# Reading a minibinder's interface with a TECPR beta-propeller

The target is a TECPR beta-propeller repeat protein from Actinomycetes, possibly a single domain of it: MATWRQISGGLVRISAGSRTNVWGVNSAGNIYRYTNNDANPWVQVPGALTDIGAAADGTVWGVNSAGNIYRYTGDQESGHWKQISGGLKAISAGSRTLVWGTNAGGNIYRYANNDASPWAQIPGALTDIGAGVDGTVWGVNSAGNIYRYTGDLPG

The starting design is an 83-residue minibinder: DFRSLSKEARTDIFFSLFERAVRYLKSGNSEGLEQAINELADKARYVDKRRALTQADSLSVLTRDSSDDVQRALSRFLSEVNQ

Computed backbone of the complex, before any changes:
Amino acid sequence: MATWRQISGGLVRISAGSRTNVWGVNSAGNIYRYTNNDANPWVQVPGALTDIGAAADGTVWGVNSAGNIYRYTGDQESGHWKQISGGLKAISAGSRTLVWGTNAGGNIYRYANNDASPWAQIPGALTDIGAGVDGTVWGVNSAGNIYRYTGDLPG
Amino acid sequence: DFRSLSKEARTDIFFSLFERAVRYLKSGNSEGLEQAINELADKARYVDKRRALTQADSLSVLTRDSSDDVQRALSRFLSEVNQ
């Protein structure tokens, strides 16, 4: 019988890439990563974001309120972010090379695995998107219609 | 020598091995999957520990129905990340 367990804290966005890679943001834009300890569940990571995508391989990307895009670069001594050019509002990461997002106009972008030219536009319009580690991608549009991506995937 | 590479290069290779493992899993290539996991195990001590732990844990879930050889490689990978 399936049940839910409440974890302490307060977030407005959350992404679960795996049971050990869970990230979220609160209403102030503060960034939190799950510690794997429900008694002390969150550690704050520097920066400010409004959406975040965590993947099963440990990849994390996020976007801020201005639409700027960031990739998490390390868990070691300090958390820090590399800015990736472009503008997005929603983002989801299935892996290091499977990163998808939408901008405020509903345009759809896939990461091209090249930070110098990072985004390939995909036809259509979506307001949210989900990318899985196996290359699966689903999305929804503003009318609530549901789509699954059937095109070619990187590598 | 993997240890002589930059931190960025070691990280890139480690991510590529995980991606290869997932591709072999999808295609049913058990020997390739085993080899990719053993390479991850060999390199686990020289990359970010939290990332290596996440990858080992994720593969344990993804490969739970895989062959005994894959399970043995995974056990070694998990051991390396936990030291």

The site is built from target loops and strands. Binder helix 1 lies against target Arg96, Thr97, Val133 and Asp134, while helix 3 meets target Arg19, Thr20, Arg33, Ala56, Gly58 and Asp75. Both helices touch target Asp57.

All structures and effects described here are a model's predictions, plausible but unverified by experiment. Every edit is made to the binder, starting from the best design so far, called the template.

## Helix 1 beside target Arg96

Binder Phe15 rests against target Asp57 and Arg96. F15I: keep or toss, for predicted binding?

Prediction: Toss; modelled binding worsens. Ile15 touches the same pair, but binder Glu19 and Gln55 lose their hydrogen bonds and Arg50 its salt bridge. A branched side chain probably seats the helix less well than a flat ring.

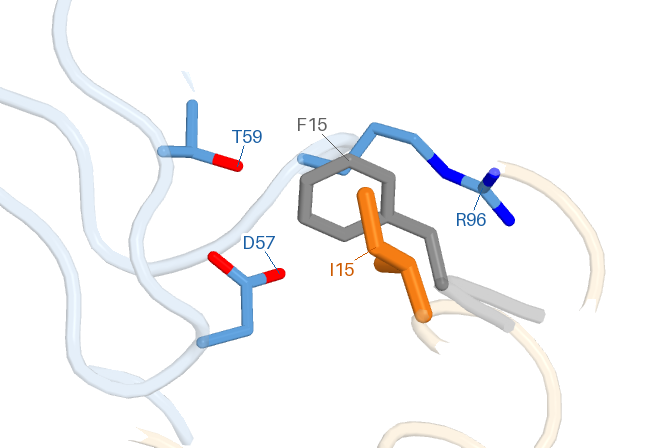
F15I, with the old side chain in gray, the new one in orange, and target Asp57, Thr59 and Arg96 in blue. Throughout, dashed lines are the polar contacts of just the one model drawn; the text follows the consensus of the predictions, so the two can differ.

Binder Ser58 hydrogen-bonds to the backbone of target Ala56. Would a design pairing S58G with F15D, at the ring beside target Asp57 and Arg96, be preferred over the template?

Prediction: No, the template is expected to bind better. Asp15 forms a salt bridge with target Arg96 but brings its negative charge close to target Asp57, and Gly58 makes no lasting contact. Either edit could be responsible.

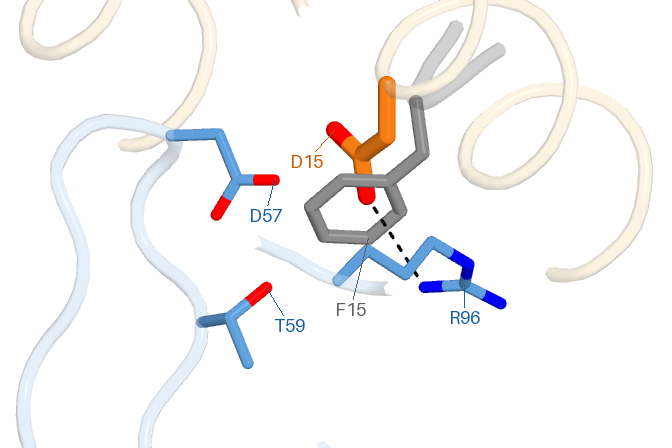
F15D beside target Asp57, Thr59 and Arg96.

## Polar contacts with target Arg19 and Thr97

Binder Ser60 and Val61 only graze target Arg19. I'm curious: do S60E and V61D leave the target more firmly bound in the model than the template does?

Prediction: No, about as firmly, so the template stays. Both new carboxylates pair with target Arg19, while binder Arg50 loses its bridge to target Asp75. Surface salt bridges often barely repay the cost of displacing water, which may apply here.

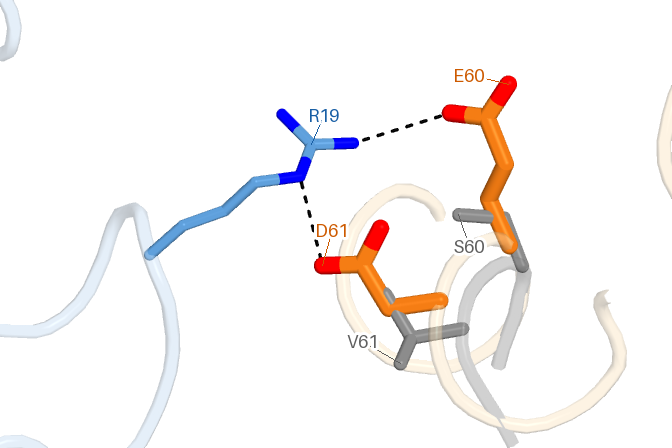
S60E and V61D beside target Arg19.

Binder Glu19 touches and hydrogen-bonds to target Thr97. E19D: keep or toss?

Prediction: Either. Computed binding is essentially unaffected, and the template retains Glu19. The shorter Asp19 no longer holds a contact with the target, which suggests that this hydrogen bond contributes little.

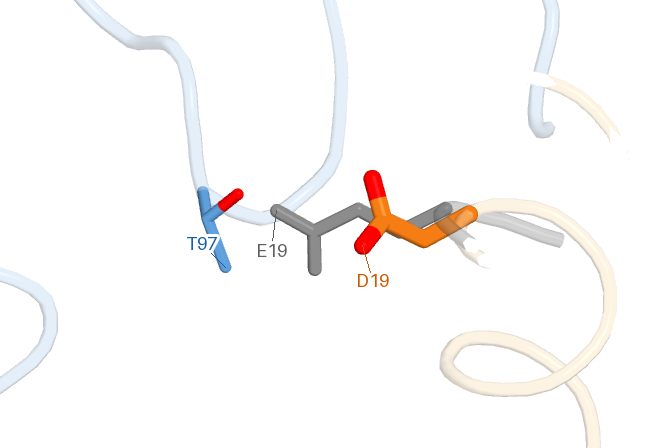
E19D beside target Thr97.

## Between target Thr20 and Asp75

Binder Arg51 brushes target Asp57, Thr73 and Gly74, and binder Leu53 has no stable partner on the target. Would the design with R51L and L53F be preferred for engaging it?

Prediction: Yes, it is predicted to bind far better, and both edits enter the template. Phe53 lies against target Thr20, while Leu51 lightly touches target Asp57 and Gly58. The gain may come from the added ring contact, from removing a long, poorly paired charged side chain, or from both.

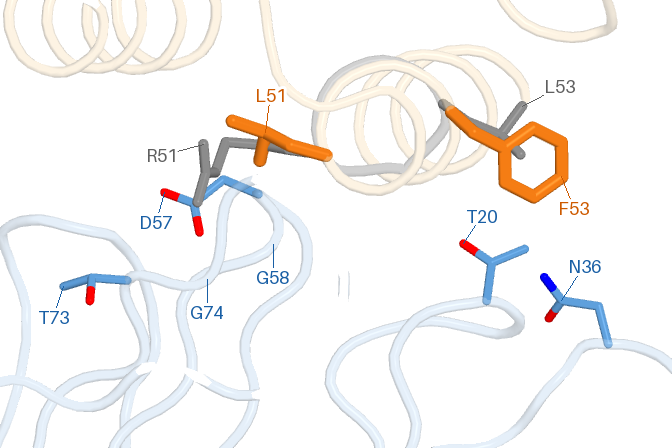
R51L and L53F with target Thr20, Asn36, Asp57, Gly58, Thr73 and Gly74.

Binder Phe15 now contacts target Asp57, Gly58 and Arg96. I'd appreciate your insight: is F15Y expected to hold the target more firmly than the template does?

Prediction: Yes, more firmly, and F15Y is carried forward. Tyr15 preserves the ring's contacts and adds a hydrogen bond to target Asp75, while binder Thr11 reaches target Gln76. The hydroxyl likely helps by meeting a carboxylate without disturbing the ring's fit.

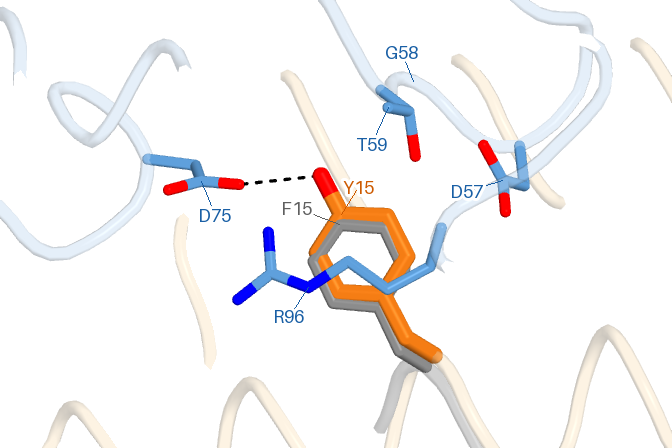
F15Y among target Asp57, Gly58, Thr59, Asp75 and Arg96.

Binder Asp48, in a loop, touches target Asp75, and binder Arg50 lies against the like-charged target Arg33. D48E with R50L: keep or toss?

Prediction: Toss; predicted binding worsens. Glu48 contacts target Gly74 instead, Leu50 stays against target Arg33, and binder Tyr15 loses its hydrogen bond. Disruption around target Asp75 may outweigh any relief of charge repulsion.

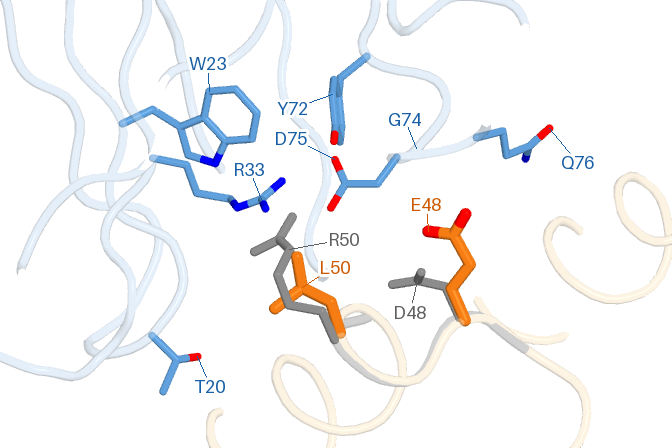
D48E and R50L near target Arg33, Gly74, Asp75 and Gln76.

Binder Tyr15 sits against target Asp57, Gly58 and Arg96 and bonds to Asp75. Would the Y15L design be preferred over the template?

Prediction: No, the template binds far better in the model. Leu15 still meets target Asp57 and Arg96 but loses Gly58 and the bond to Asp75. As with isoleucine, hydrophobic bulk seems a poor substitute for the ring.

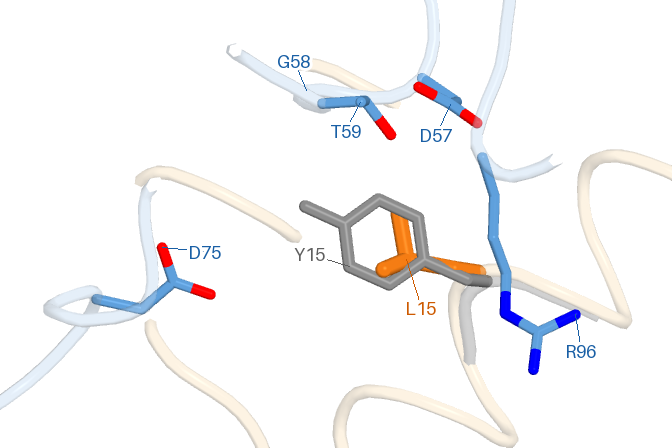
Y15L among target Asp57, Gly58, Thr59, Asp75 and Arg96.

Binder Glu19 bonds to target Thr97, binder Asp48 and Leu51 touch target Asp75, and binder Arg50 meets target Arg33. I wonder: do E19A, D48K, R50Q and L51H together give a firmer predicted hold?

Prediction: No, a far weaker one. The model finds no reliable placement for this binder, so its contacts cannot be read. Three edits cluster at the start of helix 3 and may unsettle that region, but none can be singled out.

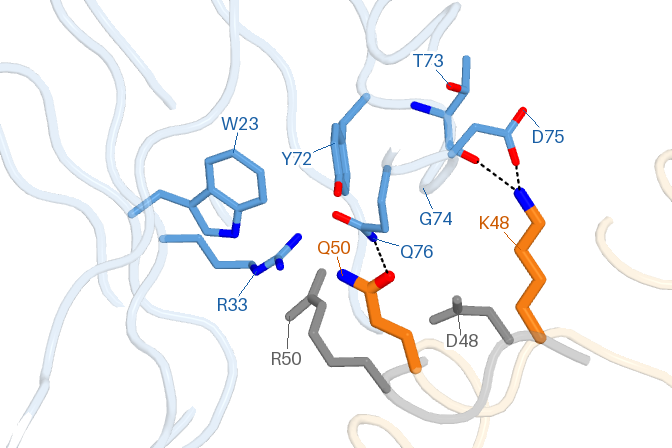
D48K and R50Q near target Trp23, Arg33, Tyr72 and Asp75.

Binder Tyr15 bonds to target Asp75, while binder Val61 just skims target Arg19. Y15W with V61A: keep or toss?

Prediction: Toss; computed binding worsens greatly. Trp15 contacts target Asp57, Asp75 and Arg96, but its hydrogen bond goes to the Asp57 backbone, and binder Asp12 loses its salt bridge to target Arg96. Ala61 remains marginal. The double ring may be too large, though this design does not isolate it.

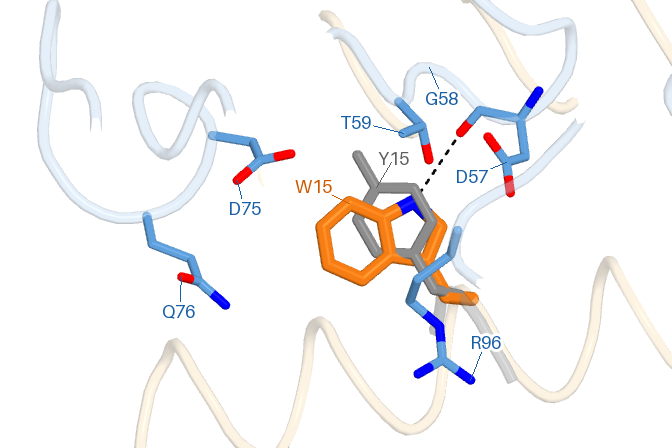
Y15W among target Asp57, Gly58, Asp75, Gln76 and Arg96.

## Both helices around target Asp57

Binder Gln55 hydrogen-bonds to the backbone of target Asp57. The binder's own Asp57 touches target Thr20 and forms a salt bridge with target Arg19. Would the design with Q55I and D57L be preferred?

Prediction: No, the template is expected to bind far better. No trustworthy bound arrangement emerges. Neither hydrocarbon side chain can make its predecessor's polar interaction, which plausibly explains the loss.

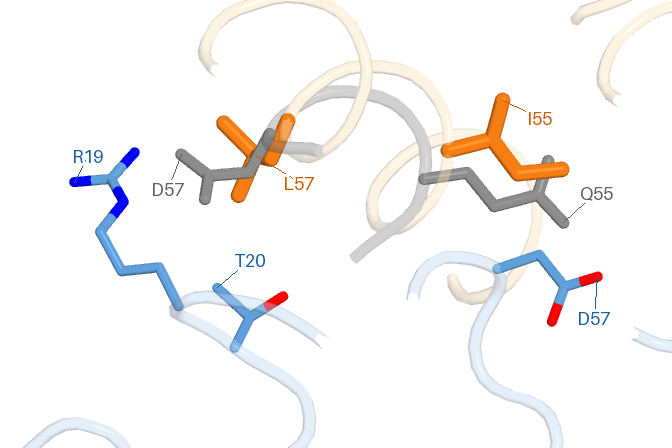
Q55I and D57L with target Arg19, Thr20 and Asp57.

Binder Thr54 rests on target Asn21. I'm curious: does T54Y leave the target more firmly bound in the model?

Prediction: No, less firmly. Tyr54 spreads over target Thr20, Asn21 and Gly58, and helix 3 gains hydrogen bonds, but binder Tyr15 loses touch with target Gly58. The bulky ring may shift the binder, so that added contacts come with a poorer overall fit.

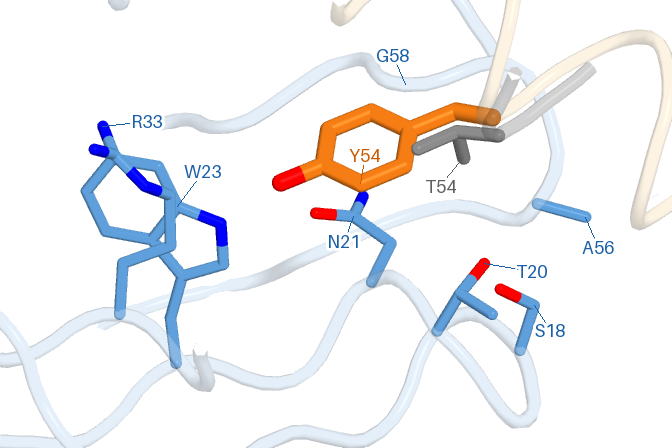
T54Y near target Thr20, Asn21, Trp23, Arg33 and Gly58.

Binder Phe18, on helix 1, lies against target Asp57. F18T: keep or toss?

Prediction: Toss; modelled binding is much worse. Thr18 makes no persistent contact, and binder Tyr15 and Glu19 both lose their hydrogen bonds. The ring probably braces helix 1 so that its neighbours can reach their partners.

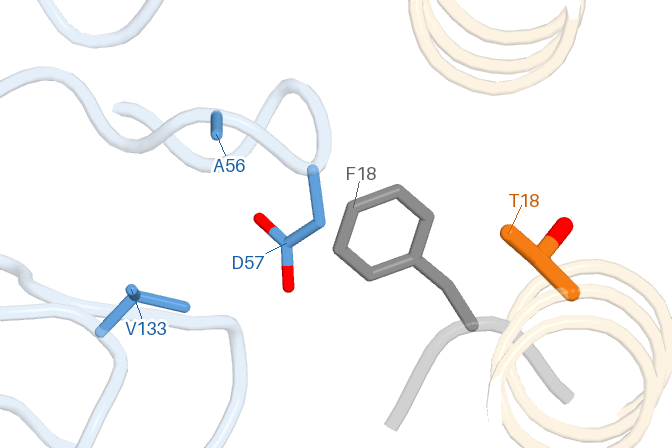
F18T with target Ala56, Asp57 and Val133.

Would F18V, which replaces that same ring over target Asp57, be preferred to the template?

Prediction: No, the template is predicted to bind far better. The model cannot place the Val18 design with confidence. Valine resembles threonine in shape but is nonpolar, so the shared problem is likely the missing ring.

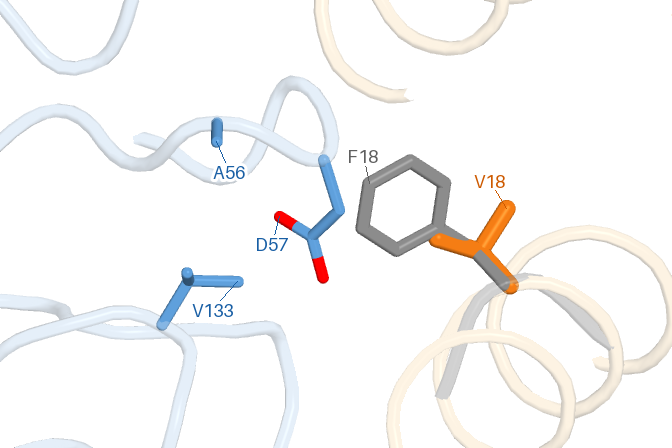
F18V laid onto the template's pose, with target Ala56, Asp57 and Val133.

Binder Glu8 touches target Gln76 and binder Thr54 touches target Asn21, while binder Tyr46 (loop) and Ser75 (helix 4) have no regular target contact. What is your view: do E8K, Y46V, T54I and S75A give a firmer predicted hold?

Prediction: Yes, firmer, and all four join the template. Ile54 covers target Thr20, Asn21 and Gly58, Lys8 only grazes target Gln76, and Val46 and Ala75 stay off the interface. Isoleucine may fill the patch that tyrosine reached without displacing binder Tyr15, although the other edits could share the credit.

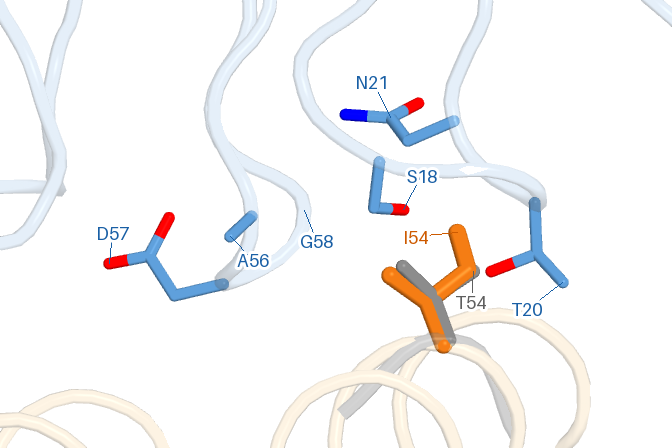
T54I near target Ser18, Thr20, Asn21 and Gly58.

Along helix 3, binder Leu51 meets target Asp75, Ile54 covers the target's Asn21 patch, Gln55 bonds to target Asp57, and binder Asp57 pairs with target Arg19. L51I, I54N, Q55V and D57E: keep or toss?

Prediction: Toss; expected binding falls sharply, and no dependable complex is modelled. Altering hydrophobic packing, a hydrogen bond and the reach of a salt bridge at once probably disrupts this face, but the effects cannot be separated.

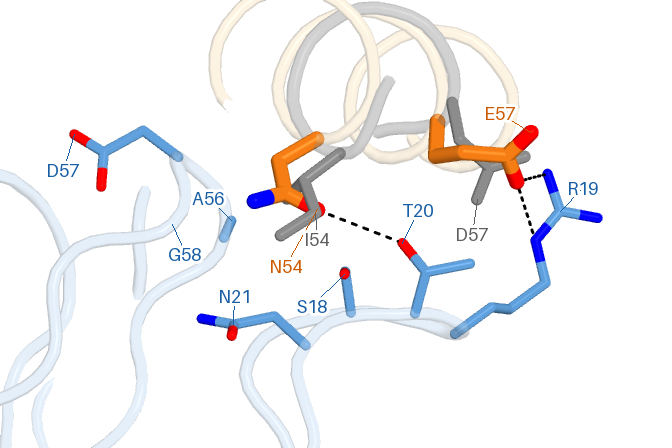
I54N and D57E near target Arg19, Thr20, Asn21 and Gly58.

Binder Phe18 contacts target Asp57, and binder Arg50 contacts target Arg33. Would the design with F18Y and R50L be preferred?

Prediction: No, the template binds far better in the model. Both new residues keep those partners, yet binder Tyr15 loses its bond to target Asp75 and binder Asp48 its contact there. The earlier design containing R50L also loses that bond, so the added hydroxyl cannot be assumed to be the cause.

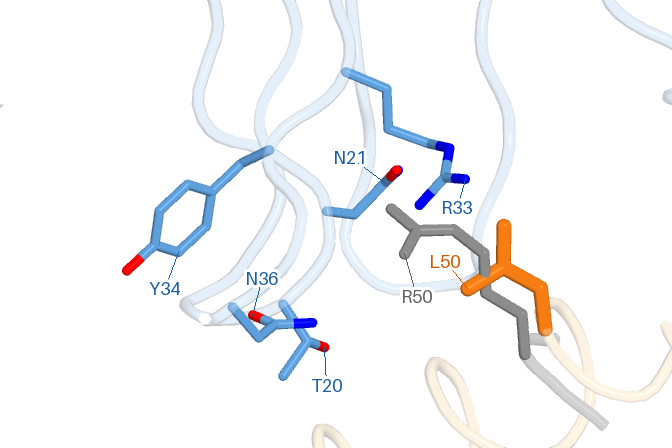
R50L near target Thr20, Asn21, Arg33, Tyr34 and Asn36.

## Target Gln76 and the edges of the site

Binder Lys7 and Thr11 rest on target Gln76, which binder Lys8 brushes, and binder Lys26 bonds to the backbone of target Asp134. I'd welcome your insight: are K7Q, K8R, T11K and K26M expected to hold the target more firmly?

Prediction: No, less firmly. Gln7 bonds to target Gln76 and Lys11 to the target Thr73 backbone, but Arg8 loses contact and Met26 touches target Asp134 without bonding. Binder Tyr15, Asp48 and Leu51 all lose interactions with target Asp75, which likely outweighs the gains.

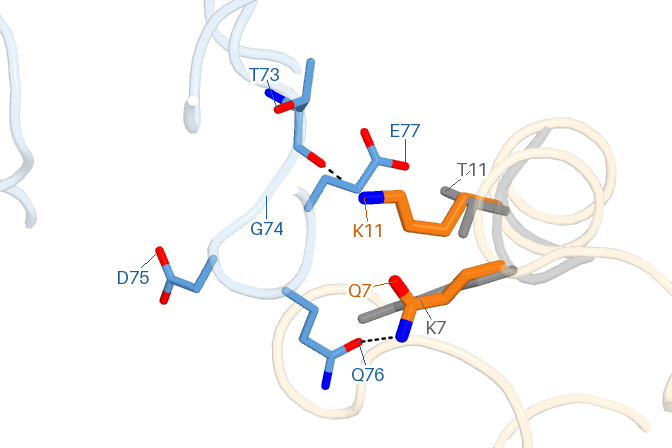
K7Q and T11K near target Thr73, Asp75, Gln76 and Glu77.

Binder Asp12 bonds to target Gln76 and pairs with target Arg96, and binder Phe18 lies on target Asp57. Binder Asp57 pairs with target Arg19, which binder Ser60 grazes. D12E, F18I, D57M and S60G: keep or toss?

Prediction: Toss; computed binding is far worse, and the binder's position is too uncertain to read contacts. The result fits the other losses of the Phe18 ring, though a missing salt bridge or a helix-loosening glycine could also contribute.

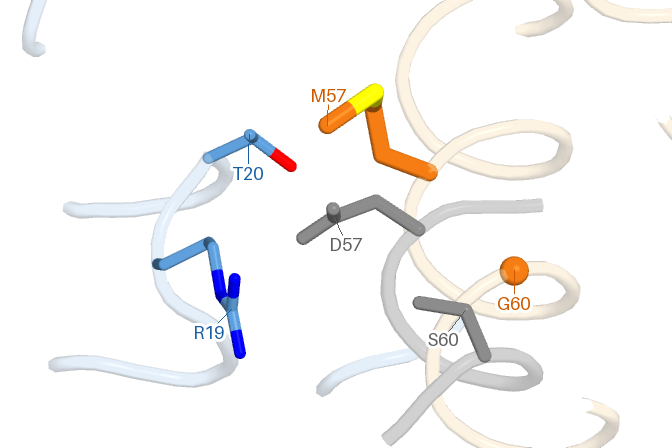
D57M and S60G beside target Arg19 and Thr20.

## The whole interface

The best design carries E8K, F15Y, Y46V, R51L, L53F, T54I and S75A. It is predicted to bind far better than the starting design, with a confidently modelled interface.

Its sequence is: DFRSLSKKARTDIFYSLFERAVRYLKSGNSEGLEQAINELADKARVVDKRLAFIQADSLSVLTRDSSDDVQRALARFLSEVNQ

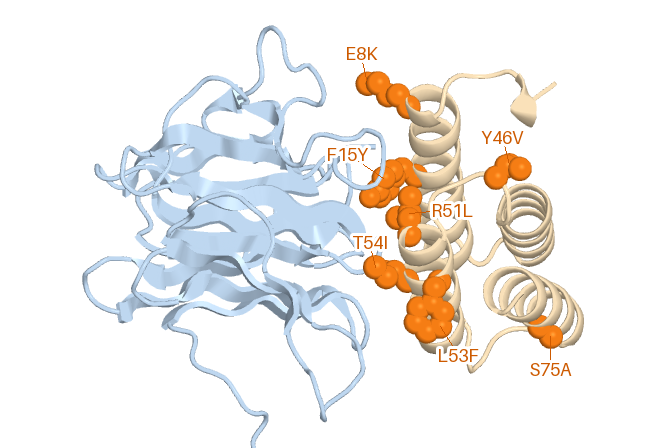
The final complex, with the target in pale blue, the binder in pale orange, and side chains that differ from the start as orange spheres.

On helix 1, the predictions favor two six-membered aromatic rings against target Asp57. Position 15 does best as tyrosine, which also lies against target Arg96 and hydrogen-bonds to target Asp75. Position 18 does best as phenylalanine. Binder Asp12 and Lys26 add polar contacts with target Arg96 and Asp134, though neither is tested alone.

On helix 3, the favored pattern combines hydrophobic Leu51, Phe53 and Ile54 with polar residues that have specific partners: binder Gln55 and Ser58 for the target backbone, and binder Asp57 for target Arg19. Most of this evidence comes from combined edits, so it supports the pattern more than any single residue.

The predictions argue against smaller or aliphatic side chains at binder positions 15 and 18, tyrosine at 54 and, less certainly, tryptophan at 15. Extra acidic residues facing target Arg19 bring no computed gain. New contacts are best added without disturbing those around target Asp75, since every design that loses binder Tyr15's hydrogen bond to it is predicted to bind less well.